# Fitting a minibinder to the strand edge of a thioesterase

The starting design was a 63-residue minibinder that laid its fourth strand alongside a strand of a Spongiibacteraceae thioesterase.

Target sequence: MATHWDYPQPFIITVAVDDQHIDELGHTNNRIYNDWCEQAAWAHSTELGLTGKDYREMKIAMAIHEANYHYLAPSFVGDNISVATWLTGCDGRLTMQRSFQMINNSTGQCLFRGSWQLVCINLSTNKPSRMPAAFIETYVPAVVV

Starting design: MRPLEEIIKDLEEIKKRYPGVYKAEIYQDENGNYIAMLFLKGSAYILYAKNSLEKLKKKILGR

Here is the predicted structure of the unmutated complex.
Amino acid sequence: MATHWDYPQPFIITVAVDDQHIDELGHTNNRIYNDWCEQAAWAHSTELGLTGKDYREMKIAMAIHEANYHYLAPSFVGDNISVATWLTGCDGRLTMQRSFQMINNSTGQCLFRGSWQLVCINLSTNKPSRMPAAFIETYVPAVVV
Amino acid sequence: MRPLEEIIKDLEEIKKRYPGVYKAEIYQDENGNYIAMLFLKGSAYILYAKNSLEKLKKKILGR
């Protein structure tokens, strides 16, 4: 069965739901899906060639200005989840957009959709800052839409 | 979340369990959980351990 992703060329992390992810109701705590978004975004950036070391050296962050999360179905211990992420926009100056989709590999069910509006911040000043050349060269070509 | 440090150690040993992995990094989140990211082309495996780096390393290496 073909998995349906919203965009081409997803970067995918694979996670397994275990006991530490479960809330008092017996399904994955919603906070865990948010954590998976951050982990997927980080892994994707690293694979593209910009690591946490690069960010620290440049004193730059891509800060979340707005996040939208849609929790569509639960997951349970033993579920294997594909977490996909894409860069869906980058203006090459200040802002970038990232989208997320999560599918339960056992059932084919879409569990989650999300998006981030990101702003480039200079961590020395805590103010918006233009992207360094390395960010432009890395992220602009990776945009899928 | 930011990595505490990039740790690329016995990659050949990791590849025995996870063929295709070319890089491995270990992070610690704000709650003290350890997270390993095992990178493949276009994807990654994510492994977790509460409060113990040694447990995480054992999961990665299968010991």
């Amino acid at each position: 069965m073909a998995t349906h992703w919203d965009y081409p060329q997803p970067f995918i992390i694979t996670v397994a739901v275990d006991d530490q992810h479960i809330d008092e109701l017996g399904h994955t705590n919603n906070r865990i899906y948010n954590d998976w978004c951050e982990q997927a975004a980080w892994a994707h950036s690293t694979e593209l060639g910009l690591t946490g070391k690069d960010y620290r050296e440049m004193k730059i962050a891509m800060a979340i200005h707005e996040a939208n999360y849609h929790y569509l179905a639960p997951s349970f211990v033993g579920d294997n989840i594909s977490v996909a992420t894409w860069l869906t926009g980058c203006d090459g100056r200040l802002t970038m957009q990232r989208s997320f989709q999560m599918i339960n590999n056992s059932t084919g069910q879409c569990l989650f959709r999300g998006s981030w509006q990101l702003v480039c911040i200079n961590l020395s000043t805590n103010k918006p800052s233009r992207m360094p050349a390395a960010f432009i060269e890395t992220y602009v070509p990776a945009v899928v839409v | 979340m930011r990595p505490l440090e990039e740790i690329i150690k016995d990659l050949e040993e990791i590849k025995k369990r996870y063929p295709g992995v070319y890089k491995a990094e270990i992070y610690q989140d704000e709650n003290g959980n350890y997270i390993a990211m095992l990178f493949l082309k276009g994807s990654a495996y994510i492994l977790y351990a509460k409060n113990s780096l040694e447990k995480l390393k054992k999961k990665i290496l299968g010991r």

The backbone of binder G42, A44 and I46 hydrogen-bonded to target I12 and T14. Binder Y48 reached target H21 and formed hydrogen bonds with W36 and Q39, while binder M37 and F39, on the third strand, rested on the target helix around A43. All structures here were modeled, and every effect on binding is a prediction drawn from them, not a measurement.

## 1. N31E and K50N

With N31E and K50N, predicted affinity was lower, and the variant could not be placed with confidence. Binder N31 had occupied a loop with no lasting target contact, and K50, on the fourth strand, had only grazed target Q20. Both changes made the binder more negative, but such sparse contacts did not explain the loss.

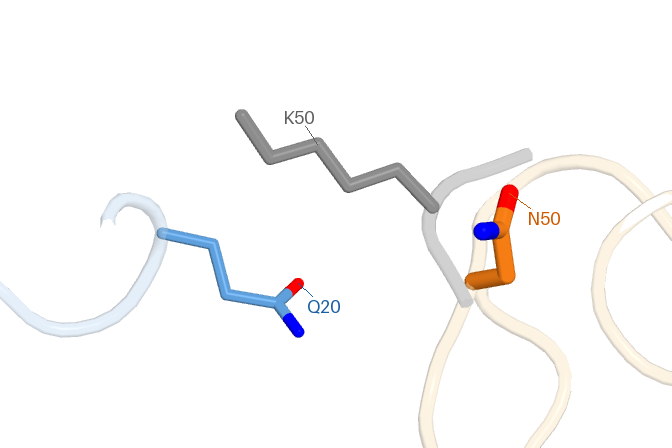
K50N overlaid on the earlier pose near target Q20, with the old side chain gray, the new one orange and target residues blue. Each close-up shows one of several predicted models, with close polar atoms joined by dashes; only those that persist from model to model count as bonds in the text.

## 2. L4V and Y45E

The pair L4V and Y45E was predicted to improve binding, and this variant became the incumbent. Binder position 4, on the first strand, made no steady target contact before or after. At position 45, glutamate lay against target T14 as tyrosine had, so that contact did not need an aromatic ring. Neither change could be credited alone.

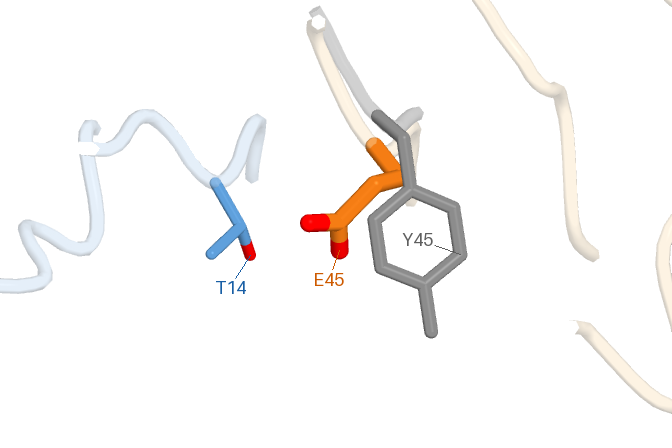
Y45E beside target T14.

## 3. G42V

G42V gave a far poorer predicted binder, with no reliable pose. The glycine sat in the loop leading into the binder's fourth strand, where its backbone hydrogen-bonded to target I12 and E47. Valine branches right next to the backbone, and may have disfavored the loop shape those bonds required.

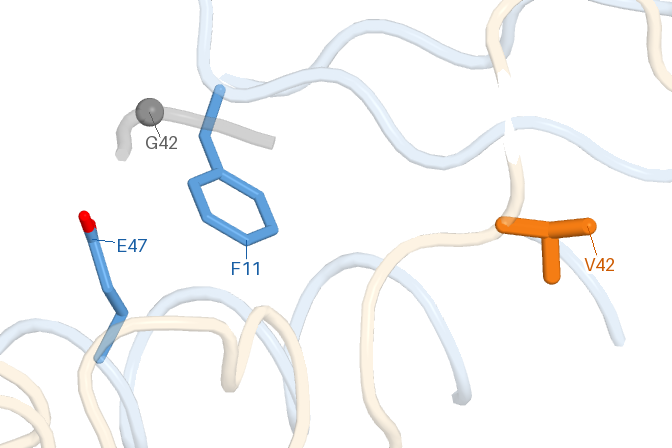
G42V overlaid on the earlier pose, with target F11 and E47.

## 4. L40M and A44G

Together, L40M and A44G were predicted to be strongly deleterious, leaving the binder's position uncertain. Binder L40, on the third strand, had merely brushed target E47, whereas A44 had touched target F11 and paired its backbone with I12 and T14. Glycine removes the methyl group and tends to loosen a strand, which made A44G the likelier cause, although it was not isolated.

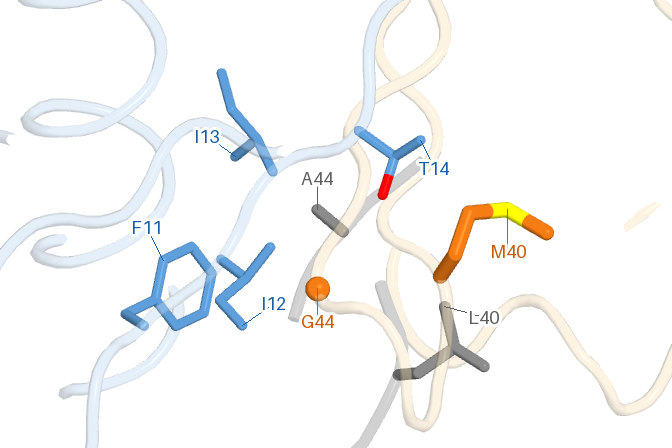
A44G and L40M overlaid on the earlier pose, with target F11, I12, I13 and T14.

## 5. F39L and A44V

The variant carrying F39L and A44V underperformed badly in silico and had no convincing pose. Binder F39 had covered target A43 and T46, and leucine offers a smaller surface without the flat ring. Valine added bulk at binder position 44, where the strands met near target F11. Either change could have spoiled the fit.

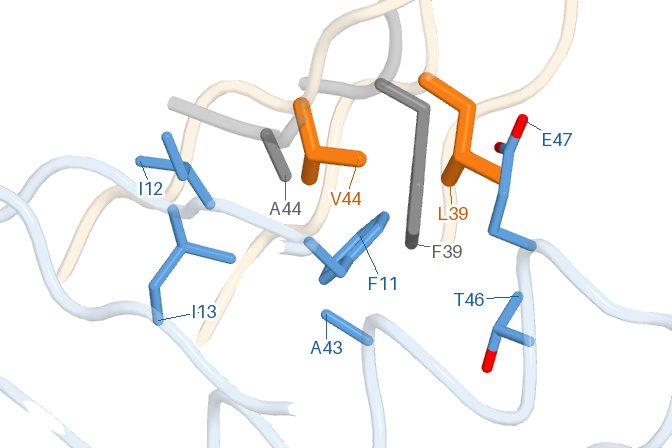
A44V and F39L among target F11, I12, I13, A43, T46 and E47.

## 6. I7E

I7E raised predicted affinity and was carried forward with L4V and Y45E. Neither isoleucine nor glutamate held a steady target contact from this binder loop, but binder M37 gained one with target Q39. The effect was presumably indirect, perhaps a small shift in how the binder's sheet settled on the helix.

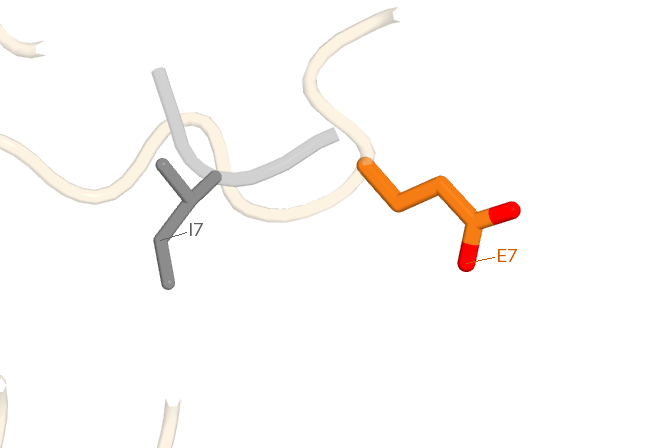
I7E, with the old binder overlaid on the new pose and no target residue near enough to draw.

## 7. A44I

A44I was predicted to impair binding severely, and no dependable complex emerged. Binder A44 had been hydrogen-bonded through its backbone to target I12 and T14. Isoleucine normally suits a strand, so the problem was probably space: a bulky side chain here could hold the two backbones apart.

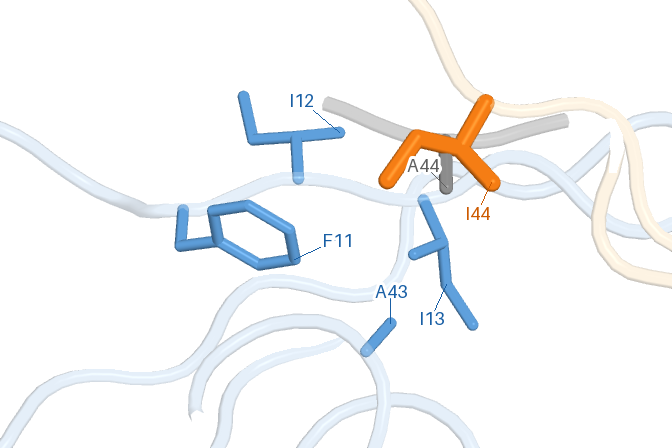
A44I with target F11, I12, I13 and A43.

## 8. K50W

After K50W, predicted affinity was much lower and the binder's placement was doubtful. In the incumbent, binder K50 had lain against target Q20. The change exchanged a flexible, charged side chain for a large ring, but that modest contact gave no clear reason for so large an effect.

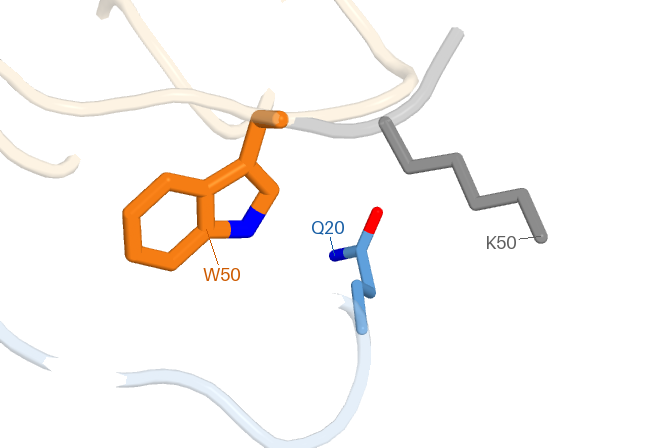
K50W overlaid on the earlier pose beside target Q20.

## 9. P3E and I46L

Combining P3E with I46L produced a poorer predicted binder. Binder P3, on the first strand, had skimmed target R56, and glutamate formed no lasting contact there despite its opposite charge. Leucine at binder position 46 kept the backbone bond to target T14 and the contact with V15, but lost I13.

Binder G42 also lost its backbone bond to target I12, and binder Y48 traded its packing against target Q39 for Q20. Isoleucine's shape may have helped seat the whole strand, though P3E could have contributed to the loss.

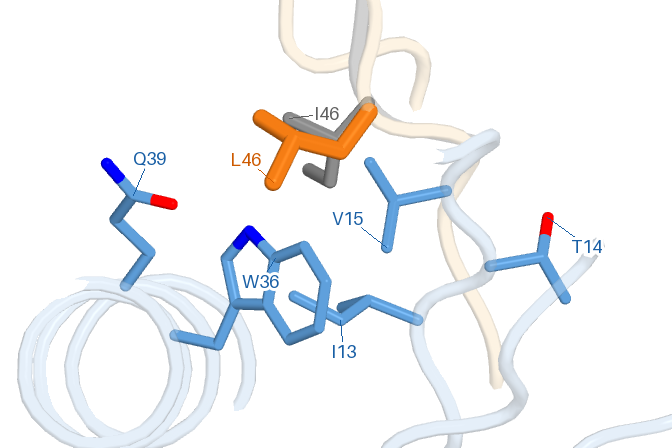
I46L with target I13, T14, V15, W36 and Q39.

## 10. Y27A and L40M

Y27A with L40M underperformed the incumbent in silico. Binder Y27, on the second strand, had both leaned on target W42 and hydrogen-bonded to it, and alanine did neither. Binder M40 brushed target E47 just as leucine had, so the missing tyrosine was the more plausible cause. The pose survived L40M here, which strengthened the suspicion against A44G in variant 4.

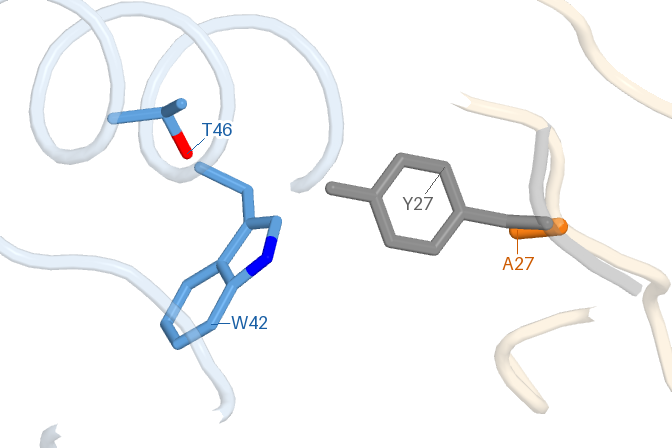
Y27A near target W42 and T46.

## 11. L40R

L40R was predicted to be beneficial and joined the incumbent. Arginine at this binder position had only marginal contact with target E47, like leucine before it, and binder K59 lost a salt bridge to target D18. The contacts therefore did not account for the gain, though a positive charge near the acidic E47 may have helped at longer range.

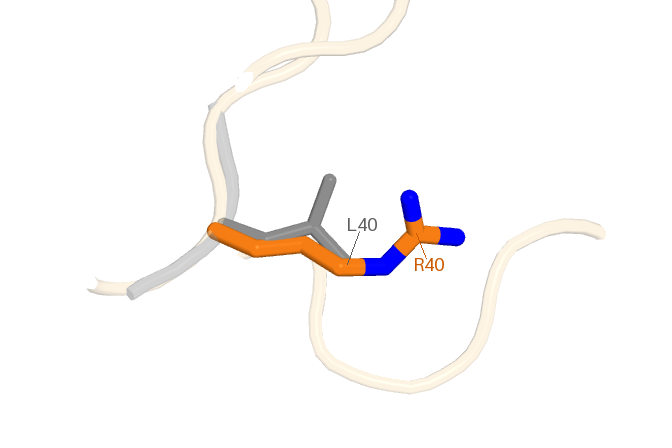
L40R, with no target residue near enough to draw.

## 12. E25R and F39R

Introducing E25R and F39R lowered predicted affinity sharply and left no trustworthy pose. Binder E25, on the second strand, had just reached target T46, while binder F39 had lain across A43 and T46. That small, uncharged patch seemed a poor place to bury arginine. As in variant 5, however, F39 was not replaced alone.

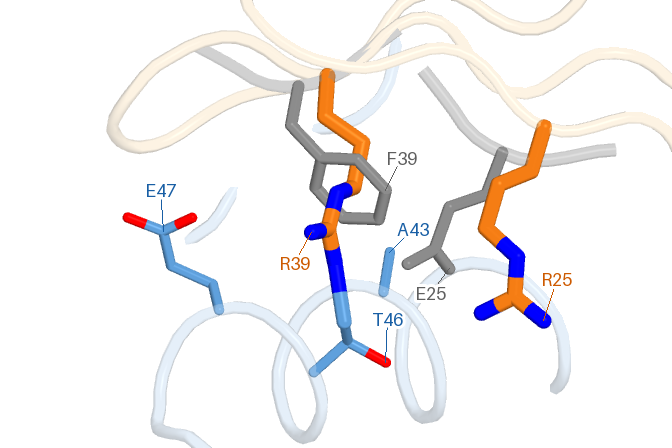
F39R and E25R with target A43, T46 and E47.

## 13. K50W

K50W, now on the incumbent containing L40R, was predicted to be roughly neutral and was not kept. Binder K50 had no steady target contact in this background, whereas tryptophan rested on target Q20, and binder E6 gained a salt bridge to target R56. These additions brought no net benefit. The contrast with variant 8 argued against tryptophan simply being too large for the site.

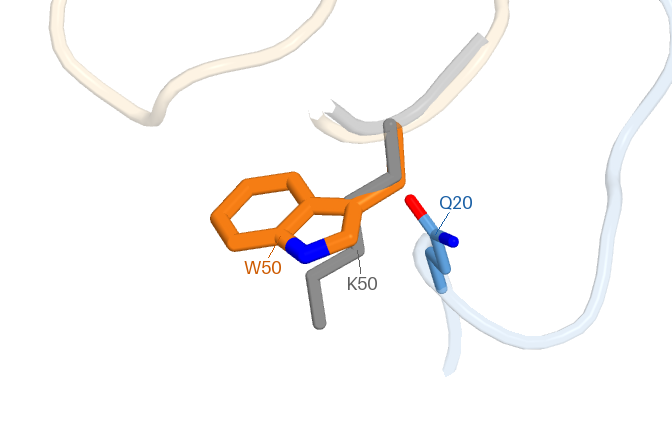
K50W beside target Q20.

## 14. G42D

G42D left predicted affinity about the same, and the incumbent stayed. Aspartate preserved the binder's backbone bond to target I12, but lost the one to E47 and put a like charge beside that glutamate. Meanwhile, binder Y27 gained a hydrogen bond to target W42, and binder M37 came against the same ring. Gains and losses may have canceled, and the loop evidently did not require glycine.

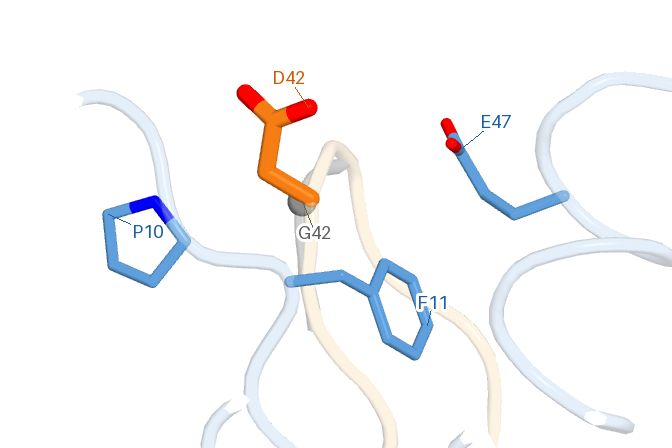
G42D with target P10, F11 and E47.

## 15. A44I

Repeated in the L40R background, A44I again made a far poorer predicted binder that could not be positioned reliably. The backbone pairing of binder A44 with target I12 and T14 was once more at stake. Glycine, valine and isoleucine had all accompanied large losses here, suggesting room for a methyl group and little else, though only isoleucine was tested alone.

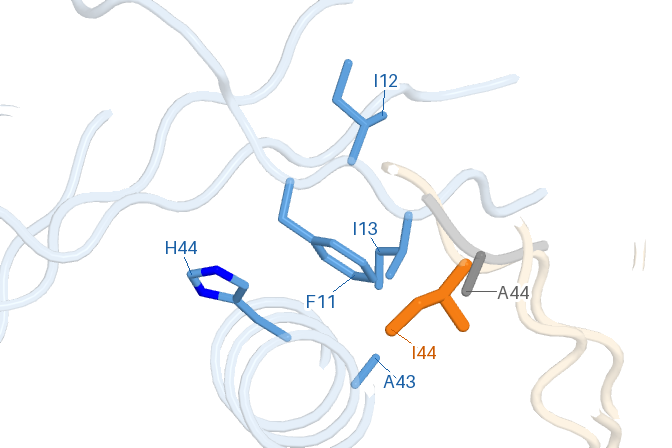
A44I overlaid on the earlier pose, with target F11, I12, I13, A43 and H44.

## 16. E25N and G42Y

The variant with E25N and G42Y outperformed the incumbent in silico and replaced it. Binder N25 grazed target T46 as glutamate had. Binder Y42 retained the backbone bond to target I12 but not the one to E47. Elsewhere, binder M37 gained contact with target W42, and binder A44 with target F11.

Tyrosine lacks both valine's branch beside the backbone and aspartate's negative charge, which could explain how the three fared at this position. Their backgrounds differed, however, and E25N may have supplied some or all of the gain.

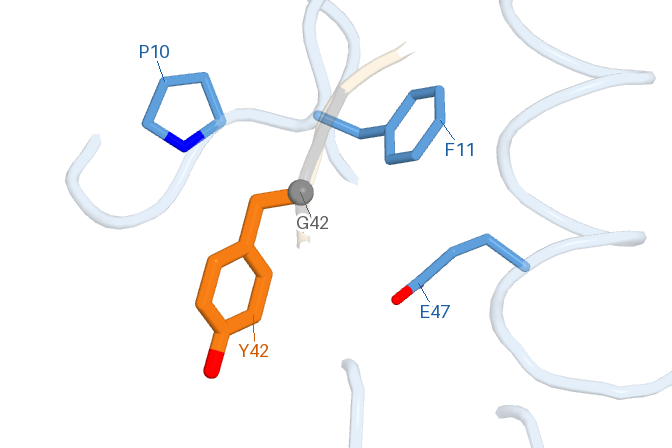
G42Y with target P10, F11 and E47.

## 17. V4L and K50W

V4L, restoring the original leucine, together with K50W was predicted to impair binding, and neither was kept. Binder position 4 still had no steady target contact. Where binder K50 had only skimmed target Q20, tryptophan spread over D18, Q20 and H21 and hydrogen-bonded to D18, but binder M1 lost its contact with target W42. A richer local interface did not make a better predicted binder, and the two changes could not be separated.

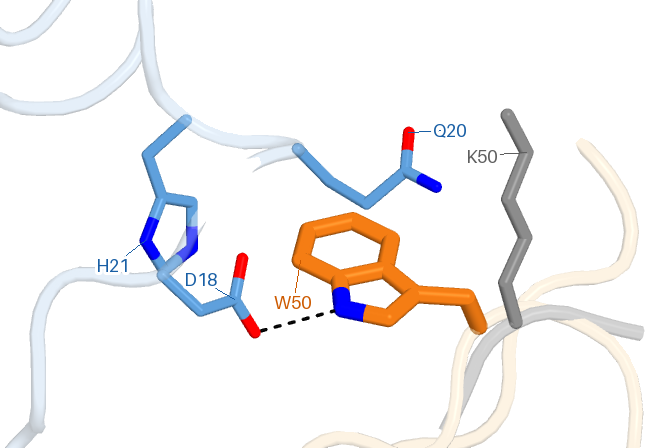
K50W with target D18, Q20 and H21.

## What the target wanted

The best design was variant 16, carrying L4V, I7E, E25N, L40R, G42Y and Y45E. It was a far better predicted binder than the start, with a confidently modeled interface.

Final design: MRPVEEEIKDLEEIKKRYPGVYKANIYQDENGNYIAMLFRKYSAEILYAKNSLEKLKKKILGR

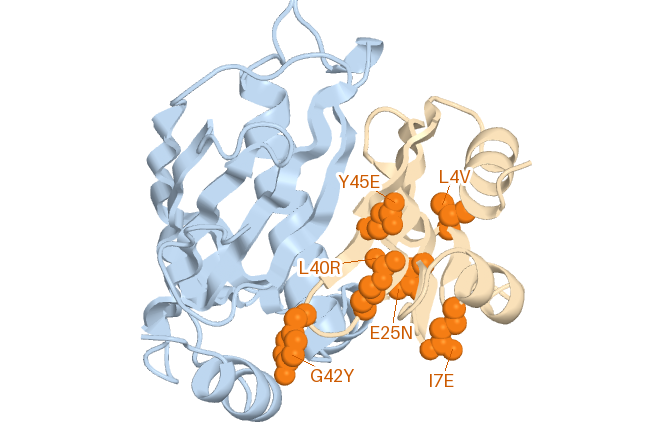
The final complex, with the target pale blue, the binder pale orange and side chains that differ from the start as orange spheres.

The predictions favored keeping the binder's backbone at positions 42, 44 and 46 paired with target I12 and T14. Along that strand, they favored alanine at 44, against target F11, and, less conclusively, isoleucine at 46, against I13 and V15. Binder Y48 anchored the far end on target V15, H21, W36 and Q39, although it was never varied.

Across the target helix, the models favored aromatic and hydrophobic cover: binder F39 on target A43 and T46, and binder Y27 on target W42. Both preferences came from paired changes. Binder M1, I35 and M37, all untested, completed this surface.

The retained changes lay around that core or away from the target, and included glutamate at binder position 7, arginine at 40 and an uncharged tyrosine at 42. The predictions argued against enlarging binder A44 or putting valine at 42, and more tentatively against glycine at 44 or giving up the rings at 27 and 39. Tryptophan at binder position 50 never improved predicted binding, even when it added contacts.